# Substitutions in a nanobody against an ABM domain-containing protein

The target is an ABM domain-containing protein.

Target sequence: MILINVKYKVRPEFADTFLQEVSWFTEATRAEEGNIFFDWFRDPENANEYLLIEAFQDDADVAHVESEHFKRACDEMPKYLLETPEIINTKIPGKTEWDRMAEFRVEEN

Starting nanobody, numbered sequentially along the chain: EVQLVESGGGVVQPGGSLRLSCVASRIDYWLIYVAWYRQTPGNQRDWLATIVLGITTRYADSVKGRFTVSRDNAKNTVYLQMNSLRPEDTALYYCRDGIKDYWGQGTLVTVSS

Predicted complex (target, then binder):
Amino acid sequence: MILINVKYKVRPEFADTFLQEVSWFTEATRAEEGNIFFDWFRDPENANEYLLIEAFQDDADVAHVESEHFKRACDEMPKYLLETPEIINTKIPGKTEWDRMAEFRVEEN
Amino acid sequence: EVQLVESGGGVVQPGGSLRLSCVASRIDYWLIYVAWYRQTPGNQRDWLATIVLGITTRYADSVKGRFTVSRDNAKNTVYLQMNSLRPEDTALYYCRDGIKDYWGQGTLVTVSS
């Protein structure tokens, strides 16, 4: 697994429309064979701040970075942003999915 | 406009090592997708290695196990560590940014006794 976490500070005028404006990037990335997930979350205390959590199969980040939608994102994403996003990425070899947190087990009915 | 700048080339004996560096001319241009190439006179540029997101690496068979590509995130610098150098590794070495297709001017590596 290639795990990527990105923090976005969206310009206030785009805060409410950002996810719609970049839906082409989200949809195209999720359509990649090697994409495991590509999920947006909004900061509950800072309405212009978003977290992107994304994961790819081992070596599948190469296809993502080579894609036309990634190159388009490099050109278009900065206009929505107050600053260059913060990023933490890592390899977790062989991992393909989320685990379940047994400490907070929810029983199925 | 962004230019890539290679450095660290020189003359080394067979079996020796060199580390090449690649930086962007602008401090705010992040090196997300970098590939290393080499060229001998009269020939096309040969692909050697690629690093993506600073973590995923790919190598040509001719250099696999001898060359290592890496990125120092704090310095935004991409390295090519070349070990067990051979006379056939003598070439002009280039780095390329695969996002915007920027190239450097190259750094010369000469492997001779």

All structures and effects on binding described here are computed rather than measured.

## Step 1: p.Tyr33Val

How would p.Tyr33Val, in the binder's CDR1, change the interaction with the target?

Prediction: It would strengthen it. Tyr33 rests against target Val65 and Glu66 and hydrogen-bonds to Glu66, whereas valine keeps only the Val65 contact. Elsewhere, binder Trp30 gains target Ile87, binder Leu53 trades target Val65 for Ile4 and Asn89, and binder Ile55 loses target Asn89. The smaller side chain may let the loops settle toward the target's strands, outweighing the lost hydrogen bond. This variant becomes the template, the design on which substitutions build.

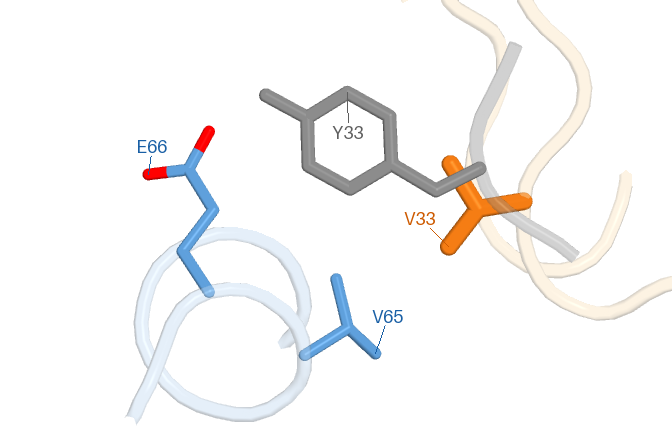
Close-up of p.Tyr33Val, with the old side chain gray, the new one orange, and target Val65 and Glu66 blue. The close-ups each come from a single predicted structure, whose polar contacts are dashed; the text counts only contacts that most of the models share.

## Step 2: p.Ile32Val

Is the p.Ile32Val variant expected to bind better or worse than the template?

Prediction: Far worse. In CDR1, Ile32 makes hydrophobic contact with target Phe70 and Ile87, bridging a helix and a strand. Valine is only one carbon smaller, yet the variant has no reliable modelled position on the target. Isoleucine's full reach may be needed, and the template keeps it.

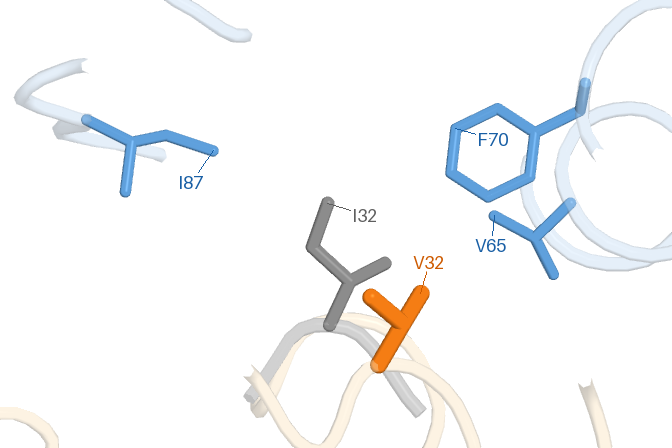
The p.Ile32Val substitution beside target Val65, Phe70 and Ile87.

## Step 3: p.Val52Leu

Suppose p.Val52Leu were introduced into CDR2. What would happen to binding?

Prediction: It would probably weaken sharply. Val52 lies against target Asp61 and Val65, and with leucine no convincing complex emerges. Both side chains are hydrophobic, so the likely problem is shape: the space beside this helix may not admit a longer residue. Val52 stays.

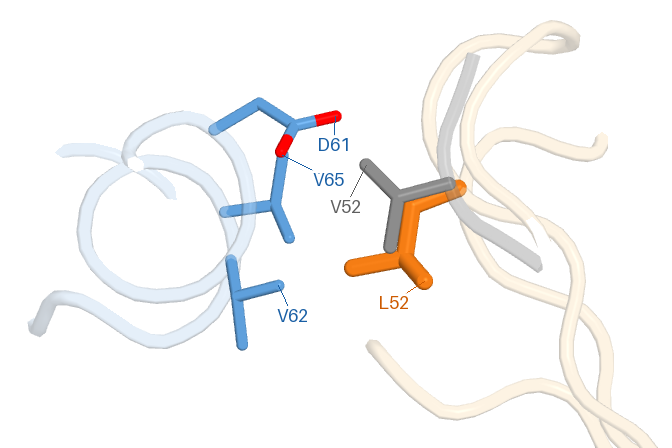
The p.Val52Leu substitution with target Asp61, Val62 and Val65.

## Step 4: p.Ile32Met

Hypothetically, would p.Ile32Met make the nanobody worse at binding the target, or better?

Prediction: Worse. Methionine retains isoleucine's contact with target Phe70 but loses Ile87. It has length to spare, which suggests that isoleucine's branched shape also matters for touching both. The template is unchanged.

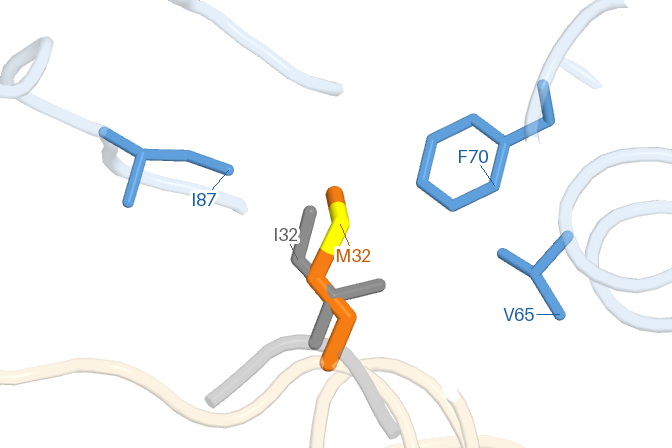
The p.Ile32Met substitution near target Val65, Phe70 and Ile87.

## Step 5: p.Arg58Lys

Does p.Arg58Lys, in CDR2, impair binding to the target?

Prediction: No; binding is left about the same. Lysine leans on target Val62, as arginine does, and adds a salt bridge to target Glu66. The contacts do not explain why that bridge brings no gain, but another long, positive side chain seems acceptable here. The template retains Arg58.

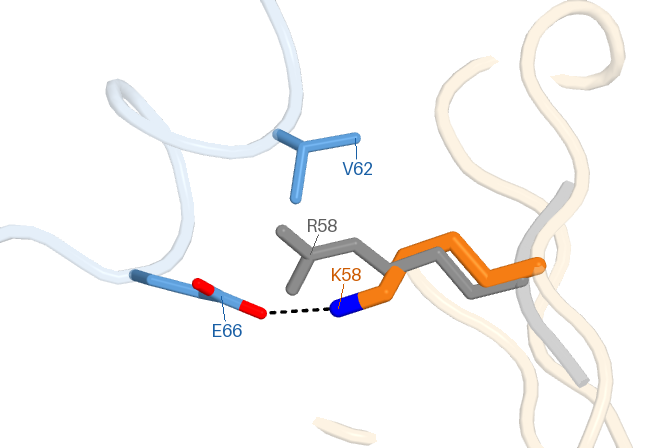
The p.Arg58Lys substitution with target Val62 and Glu66.

## Step 6: p.Val33Phe

How would p.Val33Phe alter the interaction with the target?

Prediction: It would weaken it greatly. Phenylalanine touches target Glu66 as well as Val65, and binder Val52, Leu53 and Ile55 pick up target Val62, Val65 and Asn89, respectively. However, binder Trp30 loses target Ile87, and binder Leu53 loses its packing against target Ile4 and Asn89. This largely reverses step 1, suggesting that a ring here holds those residues away from the strands. Val33 remains.

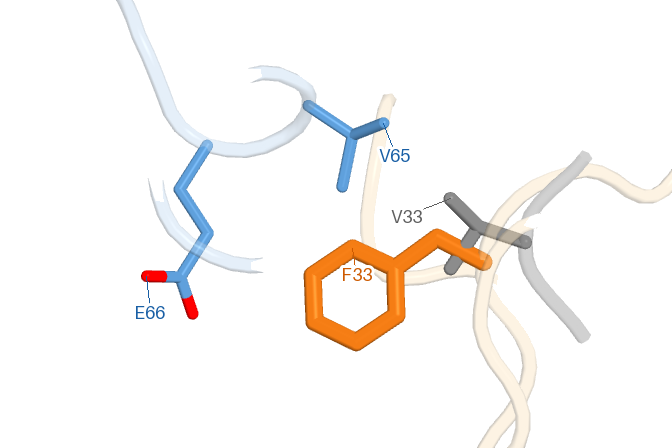
The p.Val33Phe substitution next to target Val65 and Glu66.

## Step 7: p.Ile55His

Should the p.Ile55His variant bind better or worse than the template?

Prediction: Worse; binding drops steeply. Ile55 of CDR2 sits against target strand residues Ile2, Thr90 and Lys91, and the histidine variant cannot be placed with confidence. A flat, polar ring is probably a poor substitute for an aliphatic chain against the nonpolar parts of these residues. Ile55 is kept.

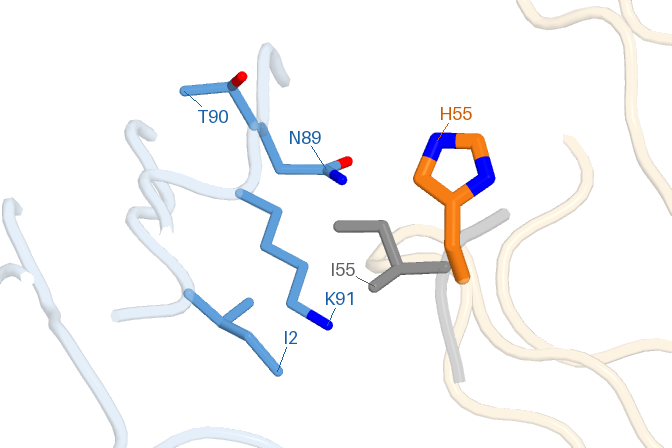
The p.Ile55His variant laid onto the template's pose, with target Ile2, Asn89, Thr90 and Lys91.

## Step 8: p.Thr56Val

Suppose the binder carried p.Thr56Val in CDR2. What would happen to its binding?

Prediction: It would probably become much weaker. Thr56 contacts target Asp59 and Val62 and hydrogen-bonds to Asp61. Valine has nearly the same shape but no hydroxyl, and it yields no dependable bound arrangement. That points to the hydrogen bond as important in this acidic patch, and Thr56 stays.

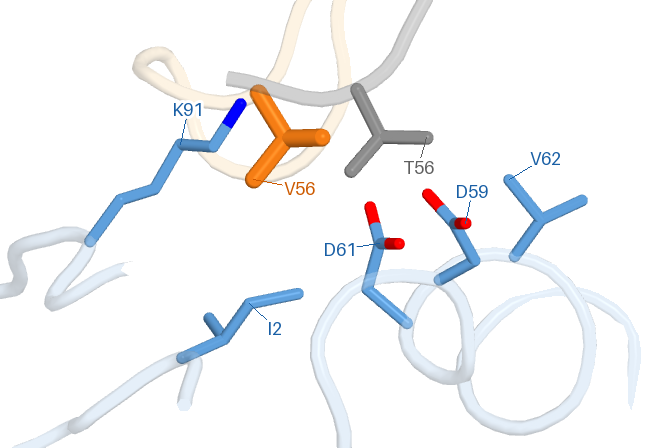
The p.Thr56Val substitution among target Asp59, Asp61 and Val62.

## Step 9: p.Arg58His

Would p.Arg58His make this nanobody a worse binder or a better one?

Prediction: Much worse. Arg58 lies against target Val62, while histidine leaves the complex poorly defined. Since lysine is tolerated, the likely requirement is length, positive charge or both, and histidine is shorter and mostly neutral. The template is unchanged.

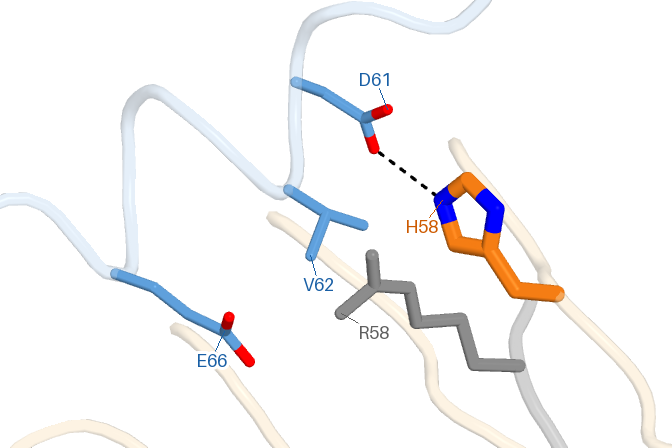
The p.Arg58His substitution with target Asp61, Val62 and Glu66.

## Step 10: p.Ile32Pro

Does p.Ile32Pro impair the nanobody's binding?

Prediction: Yes, severely. With proline replacing the isoleucine that spans target Phe70 and Ile87, no trustworthy binding mode appears. Proline has less reach and restricts the backbone, so it may both remove packing and distort CDR1. Ile32 remains.

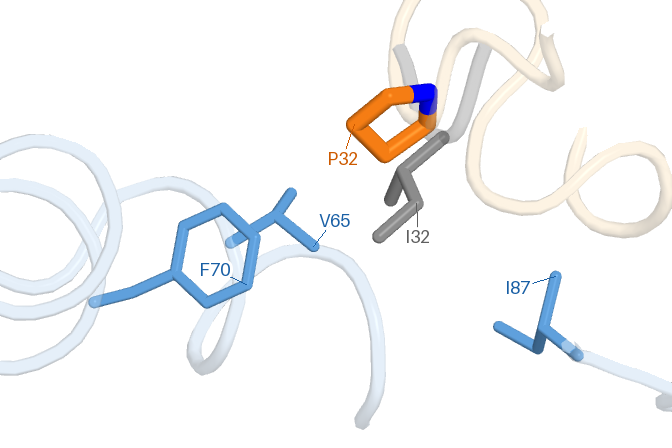
The p.Ile32Pro substitution beside target Val65, Phe70 and Ile87.

## Step 11: p.Thr56Gln

How would p.Thr56Gln change the interaction with the target?

Prediction: It would weaken it greatly. Glutamine can form hydrogen bonds, but the variant finds no reliable placement. Taken with the valine result, this suggests that target Asp61 calls for a hydrogen-bond donor on a short side chain, one that also fits against target Asp59 and Val62. The template keeps threonine.

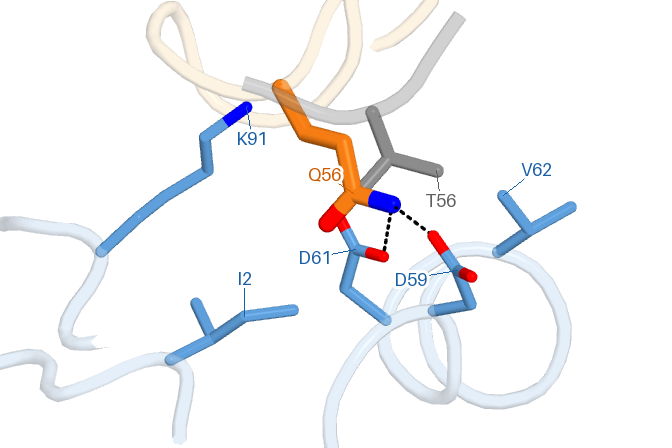
The p.Thr56Gln substitution near target Asp59, Asp61 and Val62.

## Step 12: p.Leu53Tyr

Consider ordering the p.Leu53Tyr variant. Is it expected to bind better or worse than the template?

Prediction: Better; binding improves. In CDR2, Leu53 contacts target Ile4, Asp61 and Asn89, with a backbone hydrogen bond to Asn89. Tyrosine preserves all of this and also reaches target Val65 and Ile87. Its larger ring appears to fill the space between helix and strands more completely. Tyr53 joins Val33 in the template.

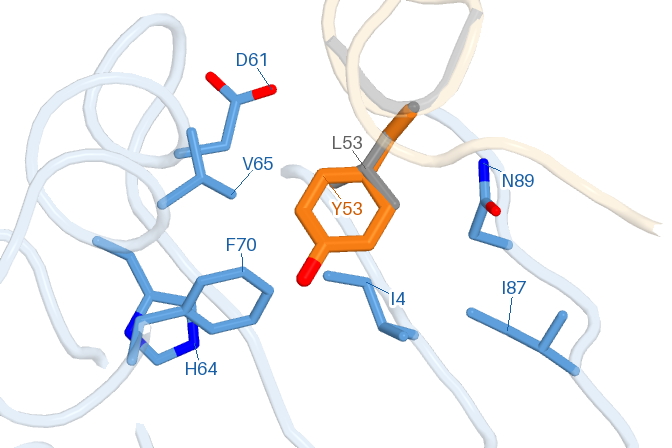
The p.Leu53Tyr substitution among target Ile4, Asp61, Val65, Ile87 and Asn89.

## Step 13: p.Tyr53Thr

Suppose p.Tyr53Thr were introduced. What would happen to binding?

Prediction: It would probably fall sharply. Tyr53 stretches from target Asp61 and Val65 across to Ile4, Ile87 and Asn89, whereas threonine gives no well-defined complex. A short, polar side chain presumably leaves that space empty. Tyr53 stays.

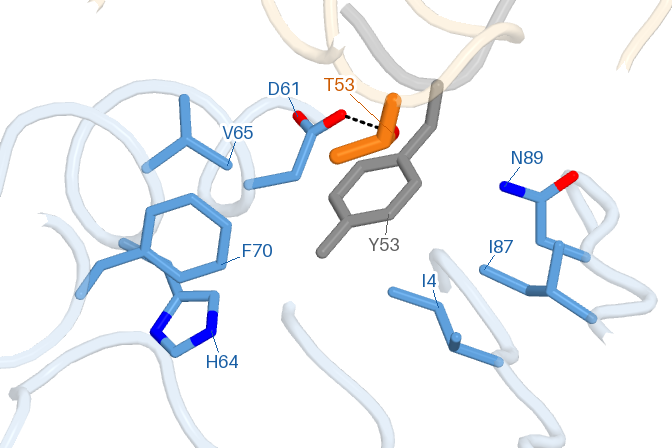
The p.Tyr53Thr substitution with target Ile4, Asp61, Val65, Ile87 and Asn89.

## Step 14: p.Ile55Asn

Hypothetically, would p.Ile55Asn make binding worse or better?

Prediction: Far worse. With asparagine in place of the isoleucine that meets target Ile2, Thr90 and Lys91, the binder's position becomes uncertain. The small amide probably cannot reproduce that nonpolar packing, and the substitution is not carried forward.

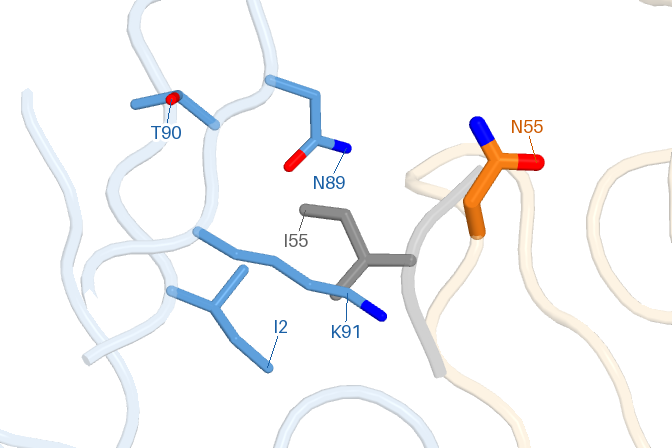
The p.Ile55Asn substitution beside target Ile2, Asn89, Thr90 and Lys91.

## Step 15: p.Tyr53Met

Does p.Tyr53Met impair binding to the target?

Prediction: Yes, binding is greatly impaired. Methionine keeps target Ile4, Asp61 and the backbone hydrogen bond to Asn89, but loses the packing against Val65, Ile87 and Asn89. A salt bridge that the template now has between binder Arg58 and target Asp59 also disappears. A slender, flexible chain seems unable to cover the surface that the ring does, and Tyr53 remains.

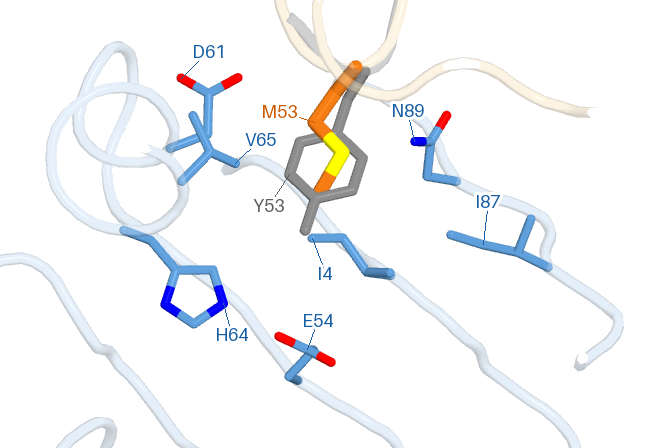
The p.Tyr53Met substitution near target Ile4, Asp61, Val65, Ile87 and Asn89.

## Step 16: p.Tyr29Arg

How would p.Tyr29Arg, in CDR1, affect the interaction?

Prediction: It likely wouldn't change it. Tyr29 only grazes Thr84 in a target loop, and arginine makes no lasting contact. The position seems too peripheral for even this large chemical change to matter. The template retains Tyr29.

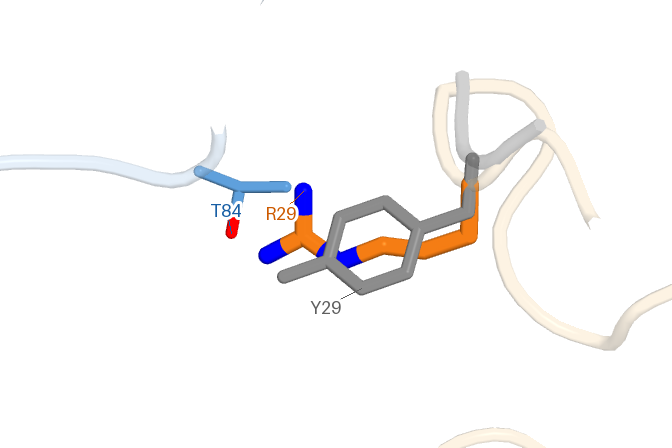
The p.Tyr29Arg substitution with target Thr84.

## Step 17: p.Trp30Gln

Should the p.Trp30Gln variant bind better or worse than the template?

Prediction: Better. Trp30 of CDR1 lies against target Ile87 and Asn89. Glutamine still touches Ile87 and now hydrogen-bonds to Asn89, a pairing that suits two amides. Binder Lys100 in CDR3 also regains the salt bridge to target Asp75 seen in the starting design. Either polar contact may contribute, and Gln30 enters the template.

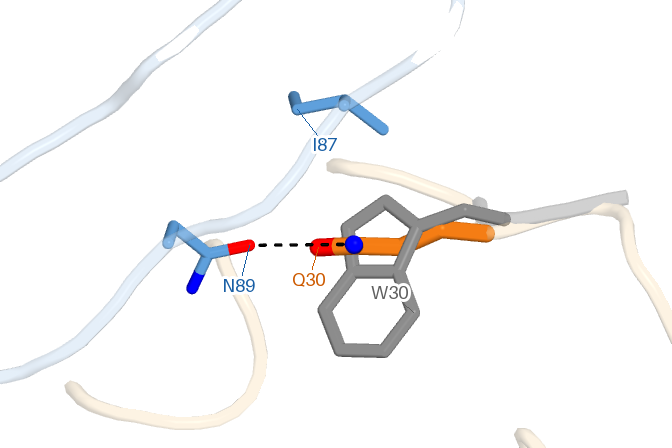
The p.Trp30Gln substitution next to target Ile87 and Asn89.

## Step 18: p.Ile55Tyr

Suppose the binder carried p.Ile55Tyr. What would happen to its binding?

Prediction: It would probably weaken severely. Ile55 still meets target Ile2, Thr90 and Lys91, and tyrosine gives no credible bound structure. Together with histidine and asparagine, this suggests a site suited to a compact aliphatic side chain. The template is unchanged.

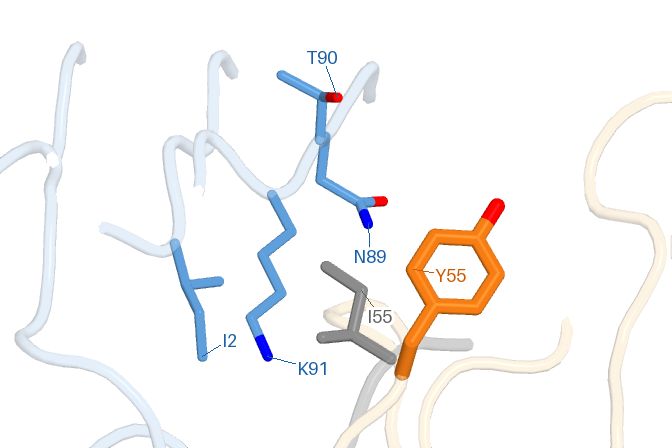
The p.Ile55Tyr variant laid onto the template's pose, with target Ile2, Asn89, Thr90 and Lys91.

## The resulting design and what the target wants

The best design carries p.Trp30Gln, p.Tyr33Val and p.Leu53Tyr. Its interface is modelled with confidence, and its predicted binding is far better than that of the starting nanobody.

Final sequence: EVQLVESGGGVVQPGGSLRLSCVASRIDYQLIVVAWYRQTPGNQRDWLATIVYGITTRYADSVKGRFTVSRDNAKNTVYLQMNSLRPEDTALYYCRDGIKDYWGQGTLVTVSS

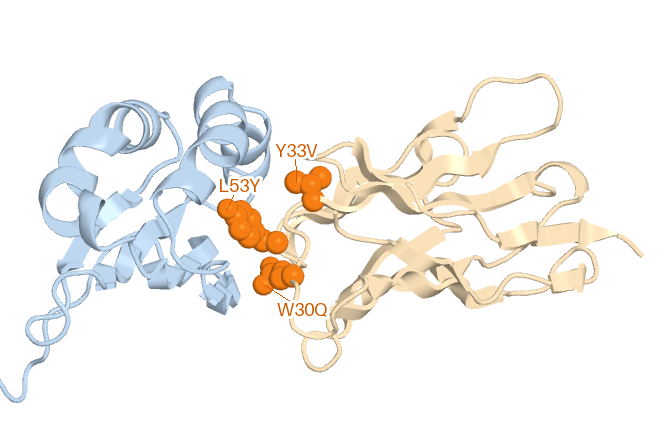
The whole final complex, with the target pale blue, the binder pale orange and the side chains that differ from the start as orange spheres.

The predictions favor a binder that reaches both the target's helical surface and its neighboring strands, with CDR2 carrying much of the interface. There they favor tyrosine at position 53 to span the two, a small valine at 52 against the helix, and isoleucine at 55 against the strands. Threonine at 56 supplies a short hydrogen-bond donor to target Asp61, and position 58 suits a long, positive side chain near the target's acidic residues.

In CDR1, they favor isoleucine at 32, a small residue such as valine at 33, and glutamine at 30 to pair with target Asn89, while position 29 appears to matter little. In CDR3, Ile99 contacts target Phe70 and Cys74, and Lys100 pairs with target Asp75, although neither is tested by substitution.

The predictions argue against rings at binder positions 33 and 55, a small amide at 55, extra length at 52, smaller side chains at 53, histidine at 58, and losing the hydroxyl at 56. They also warn against assuming that similar residues are interchangeable: at positions 32 and 52, a change in size of one carbon is enough to cause a large drop in predicted binding.